The starting design was an 81-residue minibinder that sat with its strands and loops against a MepB family protein from the Chryseobacterium group.

Target sequence: MKIEILNRLEKEVFEKIGYKISDLEQDNECEEYLGYNFRVKDFNIKFRKAKVTPKKVGQFVTLWKRNPQGETEAFNTNDDFDFYIIASESENRFGIFLFPKLALVKNKILSTENAEGKRGFRLYPVWDLPTNKQAEKTKLWQSEFFVNFADSKDKILNQINRIFDFK

Starting binder: MLDIVEEAADALGFDVSIFPLDDDTYGFRFRPKDGSLPPRSFNIFAYISDGRAVLTYGEKPFEDLDREEFREYLKKVIASQ

Predicted structure:
């Protein structure tokens, strides 16, 4: 596999639960965030790498598509993916957010019939310590799906298994 | 600073929609006014706080911009799309 960060994910996440990356395709309109789509077993995965925001706590990532009319829009609950994985890196720290689709629906990232989702959003890995209340709430729900690669191997595996069992 | 986004869009021939995101972050969707075929909108994202802005564009964002710098760099990013 040509992309080092995806090799790392395959070795340290997916192979640990018995699977390999297949059907890897670059998302040409998301090169800025290292966008790829791929499969793991029966799951459709969207992958991005977040950007650190200079002089502001946290990171940023996008998740949008272009509709047949040429307009950009948020993804919706019916779009064909099961997990949105975002690599997060800062200095010598590395981790991933492993978001099931349902978590993105619950937290209003994906469009529903009643509300438009978001084309991008803020991310707070464990090492980013926001001080405003809205950002703290955002970090709280995101932390449920964050895998910190500085943790012990047992802790990492337990978190991966818990998230993949998430409905 | 959001007034600058509307001014730049109008000056360059675009309609713009501004979408607040959490934590002082904003998305701007630009759409050509002239109905180009096929019409092709694009997004620009920024965070704006305390009279300073960061434009998230490419690998090296334009950081710590005051109002006049934001105006100048935003127009450059729009033109590069």
């Amino acid at each position: 596999m040509k992309i080092e960060i995806l090799n790392r994910l395959e070795k340290e996440v997916f192979e640990k639960i018995g699977y390999k990356i297949s059907d890897l395709e670059q998302d040409n309109e998301c090169e800025e965030y290292l966008g790829y789509n791929f499969r793991v077993k029966d799951f459709n995965i969207k992958f991005r790498k977040a950007k650190v925001t200079p002089k502001k706590v946290g990171q940023f990532v996008t998740l949008w598509k272009r509709n047949p009319q040429g307009e950009t829009e948020a993804f919706n609950t019916n779009d064909d993916f099961d997990f949105y994985i975002i690599a997060s890196e800062s200095e010598n720290r590395f981790g991933i957010f492993l978001f099931p689709k349902l978590a993105l629906v619950k937290n209003k990232i994906l469009s529903t019939e009643n509300a438009e989702g978001k084309r991008g959003f803020r991310l707070y890995p464990v090492w980013d310590l926001p001080t405003n209340k809205q950002a703290e709430k955002t970090k709280l729900w995101q932390s449920e799906f964050f895998v910190n690669f500085a943790d012990s191997k047992d802790k990492i595996l337990n978190q991966i298994n818990r998230i993949f069992d998430f409905k | 600073m959001l007034d600058i986004v509307e001014e730049a869009a109008d000056a360059l021939g675009f309609d713009v929609s501004i979408f607040p995101l959490d934590d002082d972050t904003y998305g701007f969707r630009f759409r050509p006014k002239d109905g180009s075929l096929p019409p092709r909108s694009f997004n620009i994202f920024a965070y704006i706080s305390d009279g300073r802005a960061v434009l998230t564009y490419g690998e090296k964002p334009f950081e710590d911009l005051d109002r006049e710098e934001f105006r100048e760099y935003l127009k450059k990013v729009i033109a590069s799309q």

Nothing was measured in the lab; the structures and the effects of edits were all computed.

In the middle of the interface, binder L21 and F45 rested on target F60. To one side, binder D22 and D23 paired with the target's basic K118, K56 and R122. To the other, binder R29 and R31 formed salt bridges with target E71, while binder S41 and N43 hydrogen-bonded along the same target strand. Each variant was built on the best design so far, called the baseline.

Carrying F19Y, R29T, P39A and F45R, the binder was predicted to be far weaker than the baseline. It had no reliable pose, so its new contacts were unknown. Binder F45 had touched target F60, T62 and R119, and an arginine there plausibly put positive charge into a partly greasy, already basic site. The other edits may have contributed too.

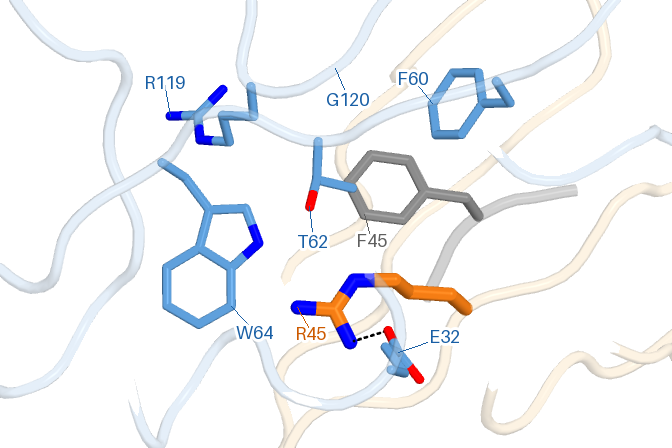
F45R near target F60, T62 and R119, with the old side chain gray, the new one orange and target residues blue. Here and below, any dashes link polar atoms that lie close in one sampled model; the description keeps to bonds found in a majority of the models.

For D23E, R29V, N43P and G58A, the computed binding verdict was unfavorable. Binder E23 kept the salt bridges to target K56 and R122, but valine could not pair with target E71. Proline gave up the hydrogen bond to target T72, and binder A58 lost the backbone bonds to target E32 and K51. Some added packing apparently did not make up for these polar losses.

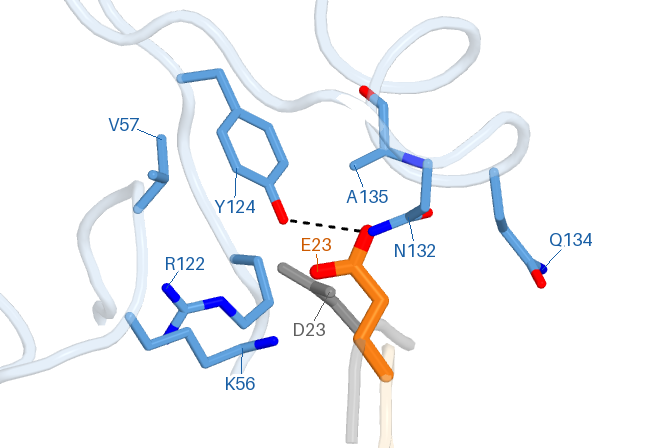
D23E with target K56, R122, Y124 and A135.

The E63D variant was expected to bind on par with the baseline and was not kept. Both acids leaned on target P54, so that contact seemed not to need the longer side chain.

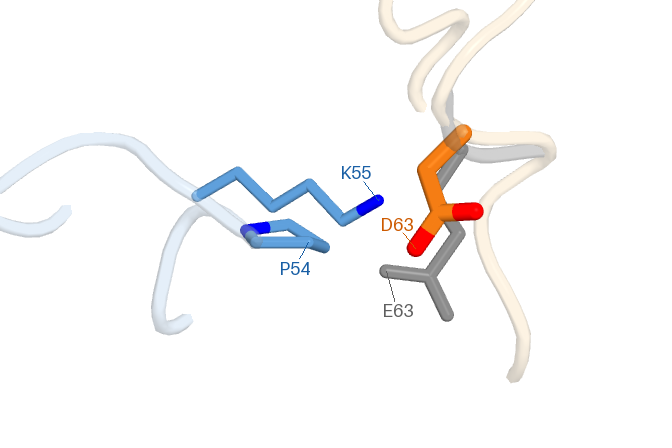
E63D beside target P54 and K55.

Once D23E was introduced alone, the modelled binding became neither tighter nor weaker, and the baseline stood. Glutamate kept a hydrogen bond to target N132 but lost the salt bridges to target K56 and R122. New contacts from binder L21 and D22 may have compensated.

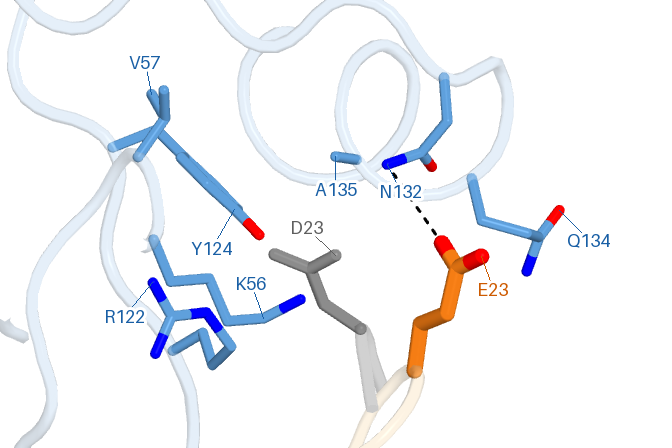
D23E among target K56, R122, N132 and Q134.

With V5A, D23E, R29A and S41D, the binder was predicted to be weaker than the baseline. Binder position 5 made no lasting contact either way, and binder E23 only grazed the target. Binder A29 lost the salt bridge to target E71, and binder D41 lost hydrogen bonds to target G70 and E71. Removing a positive charge and adding a negative one beside that glutamate probably hurt.

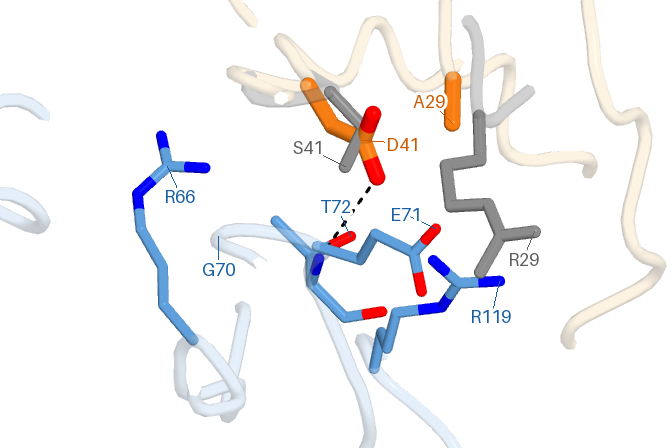
S41D and R29A near target R66, G70, E71 and T72.

On D22E, T25I, S41Q and V54N, the computed verdict was strongly unfavorable. Binder E22 retained the salt bridge to target K118, and binder I25 and N54 packed much as their predecessors had. Binder Q41 lost the hydrogen bonds to target G70 and E71, and neighboring binder R40 lost its salt bridge to target E29. Glutamine may have been too long for this close approach, though it was not tested alone.

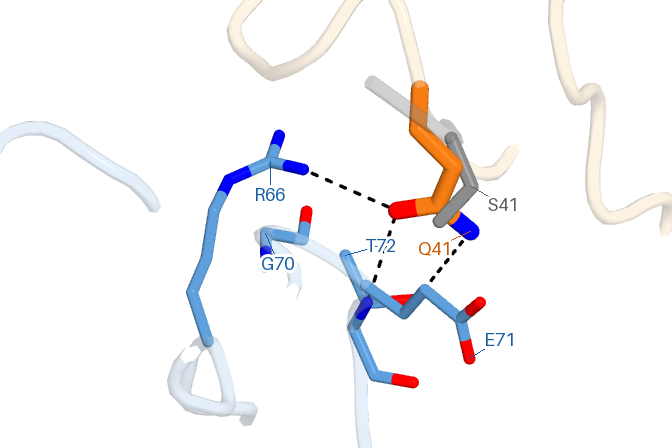
S41Q against target R66, G70, E71 and T72.

The variant with S41T, N43Q, Y47E and P61V was expected to bind far more weakly than the baseline. The original residues had hydrogen-bonded around target T72 and leaned on target K56 and P54. The variant could not be placed with confidence, so contacts could not show which change mattered.

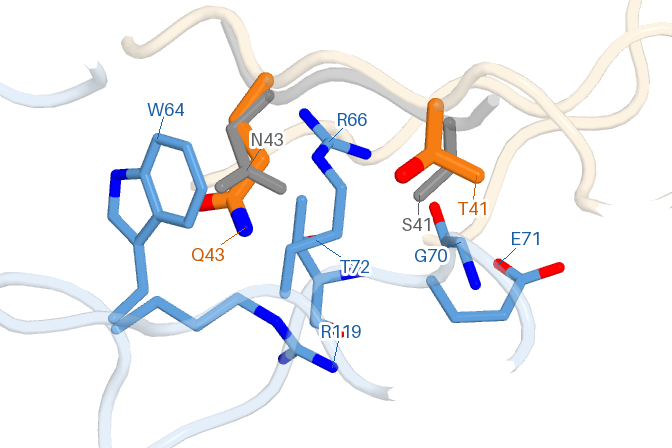
S41T and N43Q laid onto the earlier design's pose, near target R66, E71 and T72.

Once E59G was introduced, the modelled binding became tighter, and this variant became the baseline. Neither residue did more than brush the target. However, binder F62 now settled onto target K51, T53 and P54, while binder G58 lost its bond to target K51 and binder P61 left target P54. Glycine's flexibility probably let the loop rearrange and bring the ring in.

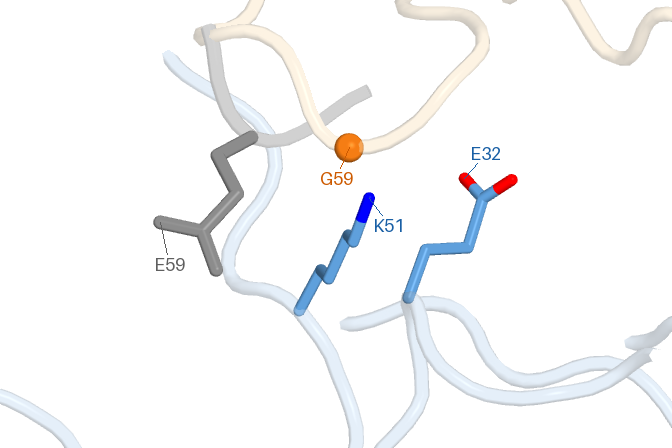
E59G near target E32 and K51, with the old binder laid onto the new pose.

Carrying R31F, R40E, F45M and F62M, the binder was predicted to be much weaker than the baseline, and its pose shifted. Binder M62 preserved the ring's contacts, and binder E40 paired with target R66 in place of target E29. But binder F31 lost the salt bridge to target E71, and binder M45 exchanged target T62 and R119 for W64. Either change could have unseated the binder.

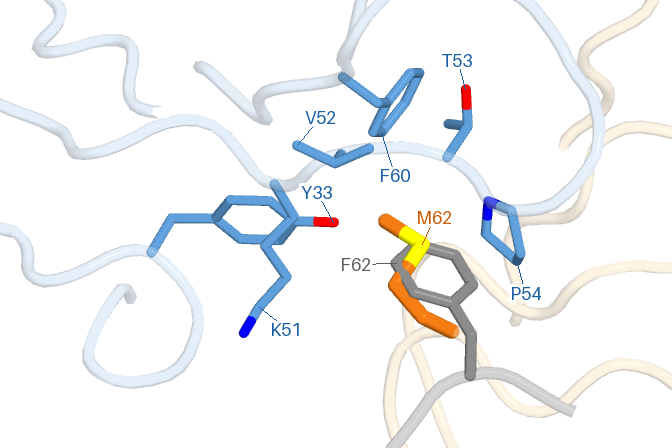
F62M with target K51, T53 and P54.

For F62Y alone, the computed verdict was unfavorable. Phenylalanine had lain against target K51, T53 and P54, whereas tyrosine found no consistent contact. Since methionine had kept those contacts, the patch seemed to accommodate a nonpolar side chain better than an added hydroxyl.

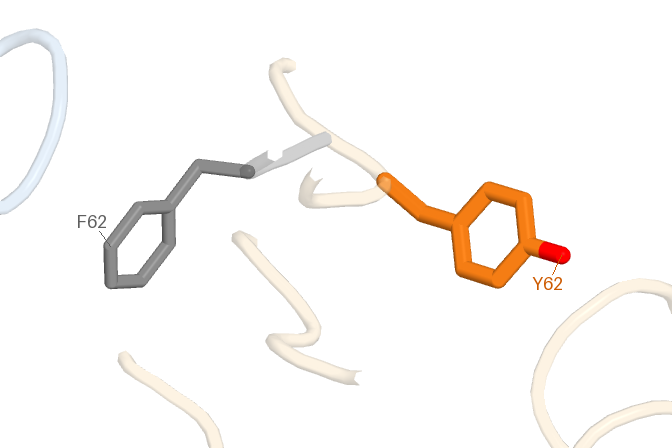
F62Y, with the old binder laid onto the new pose and no target residue close enough to draw.

The variant with F19Y, R29H, R40D and F45I was expected to bind far more weakly than the baseline, and it gave no trustworthy pose. In the baseline, binder R29 hydrogen-bonded to the backbone of target T72, binder R40 paired with target E29, and binder F45 covered target F60. Replacing both arginines and the central ring together may have removed too much support.

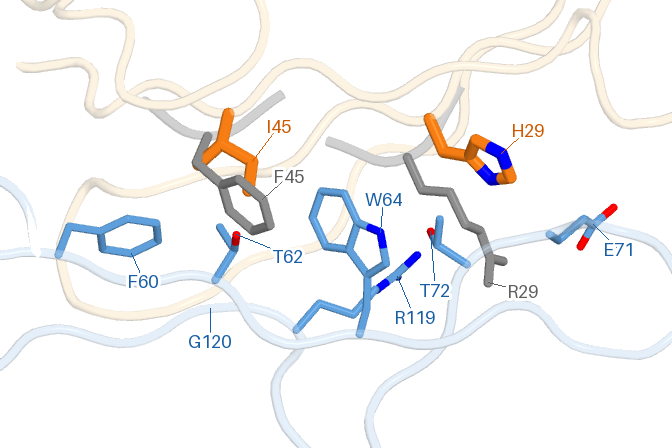
F45I and R29H near target F60, T62, T72 and R119.

Once L21Y, D22E, Y47F and G59E were introduced, the modelled binding became tighter. This became the baseline, undoing the earlier glycine edit. Binder Y21 left target F60 but gained a hydrogen bond to the backbone of target R119, and binder E22 kept the salt bridge to target K118. Binder F47 reached target F60 and R122 as well as K56, the tyrosine's only partner. The new bond and broader packing were plausible reasons, but no edit could be credited individually.

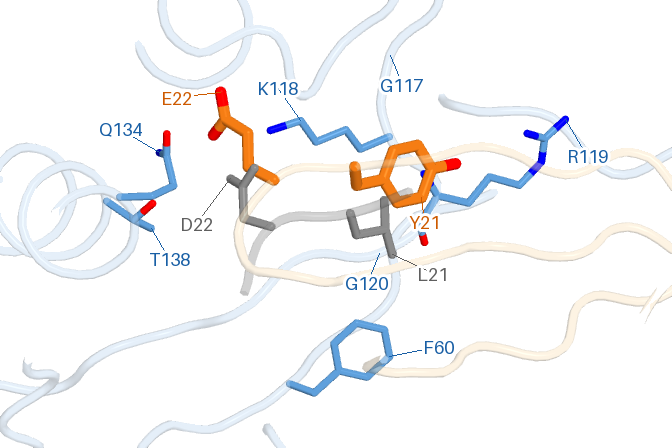
D22E and L21Y beside target F60, K118, R119 and Q134.

With Y21V, R29E, S41K and F45H, the binder was predicted to be far weaker than the baseline. Valine lost the bond to target R119, lysine lost the serine's whole hydrogen-bond network, and histidine left target F60 for W64. In the shifted pose, binder E29 paired with target R66 rather than E71, apparently too little compensation.

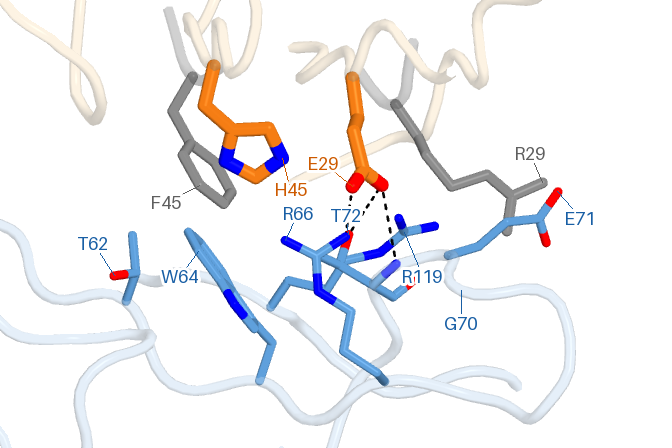
R29E and F45H with target W64, R66, E71 and T72.

For R29A alone, the computed verdict was strongly unfavorable. Alanine lost the salt bridge to target E71, and across the interface binder D23 lost its contacts with target R122, A135 and T138. This suggested that the arginine helped hold the whole binder in register, despite sitting near the like-charged target R119.

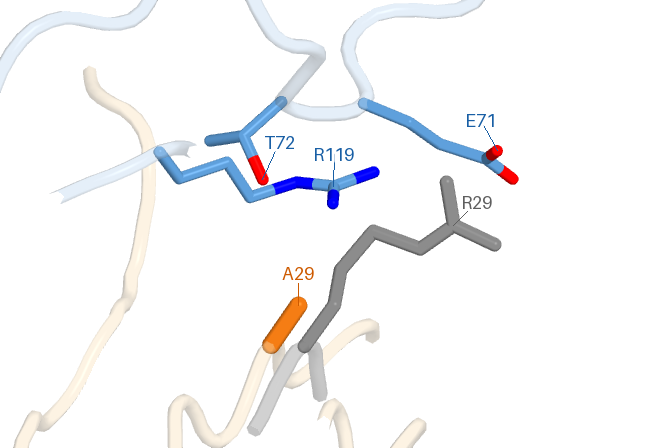
R29A near target E71, T72 and R119.

The variant with Y21H, D24M, F47I and P61A was expected to bind more weakly than the baseline. Histidine preserved the tyrosine's contacts, but methionine lost a salt bridge to target K56, isoleucine no longer reached target F60, and alanine came away from target T53. These losses may have added up.

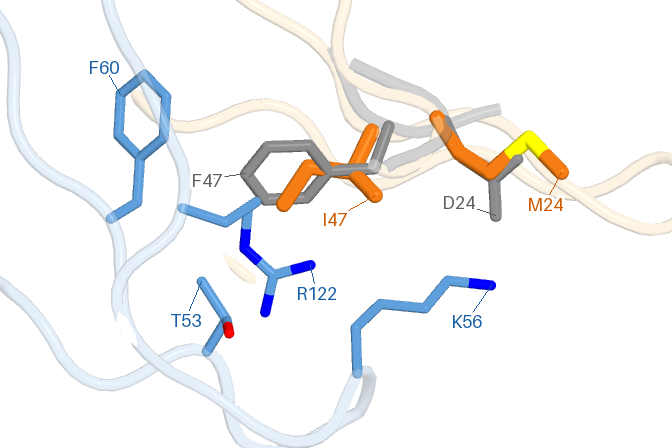
F47I and D24M with target T53, K56, F60 and R122.

The best design overall differed from the start by L21Y, D22E and Y47F. It had a confidently modelled interface and was predicted to bind far better than the starting design.

Final binder: MLDIVEEAADALGFDVSIFPYEDDTYGFRFRPKDGSLPPRSFNIFAFISDGRAVLTYGEKPFEDLDREEFREYLKKVIASQ

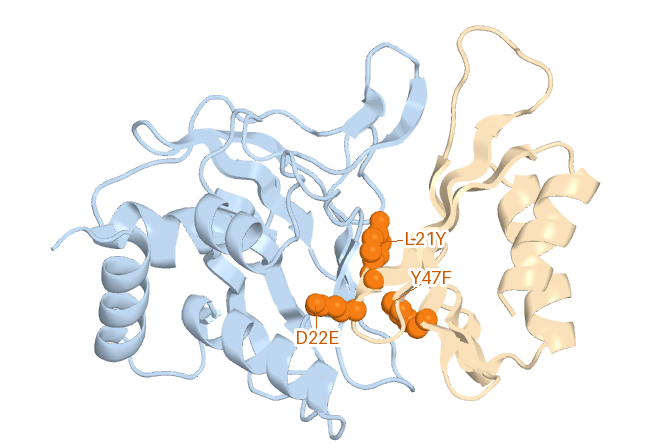
The final complex, with the target pale blue, the binder pale orange and side chains that differ from the start as orange spheres.

For this target, the predictions favored an aromatic center flanked by complementary charges. In the center, that meant phenylalanines at binder positions 45 and 47, against target F60. On the basic side, they favored acids at binder positions 22 to 24, facing target K118, R122 and K56, and a ring at position 21 able to hydrogen-bond to the backbone of target R119. On the other side, binder R29 had the clearest individual support, joined by R31 against target E71, R40 against target E29, and the small polar S41 and N43 along the target strand.

Swapping one acid for the other was tolerated at binder positions 23 and 63. The predictions argued against removing binder R29, and against tyrosine at position 62 when the phenylalanine there was engaged. Every variant that enlarged binder S41 or replaced binder F45 also fared worse, although those edits always came with others, so that warning is less certain.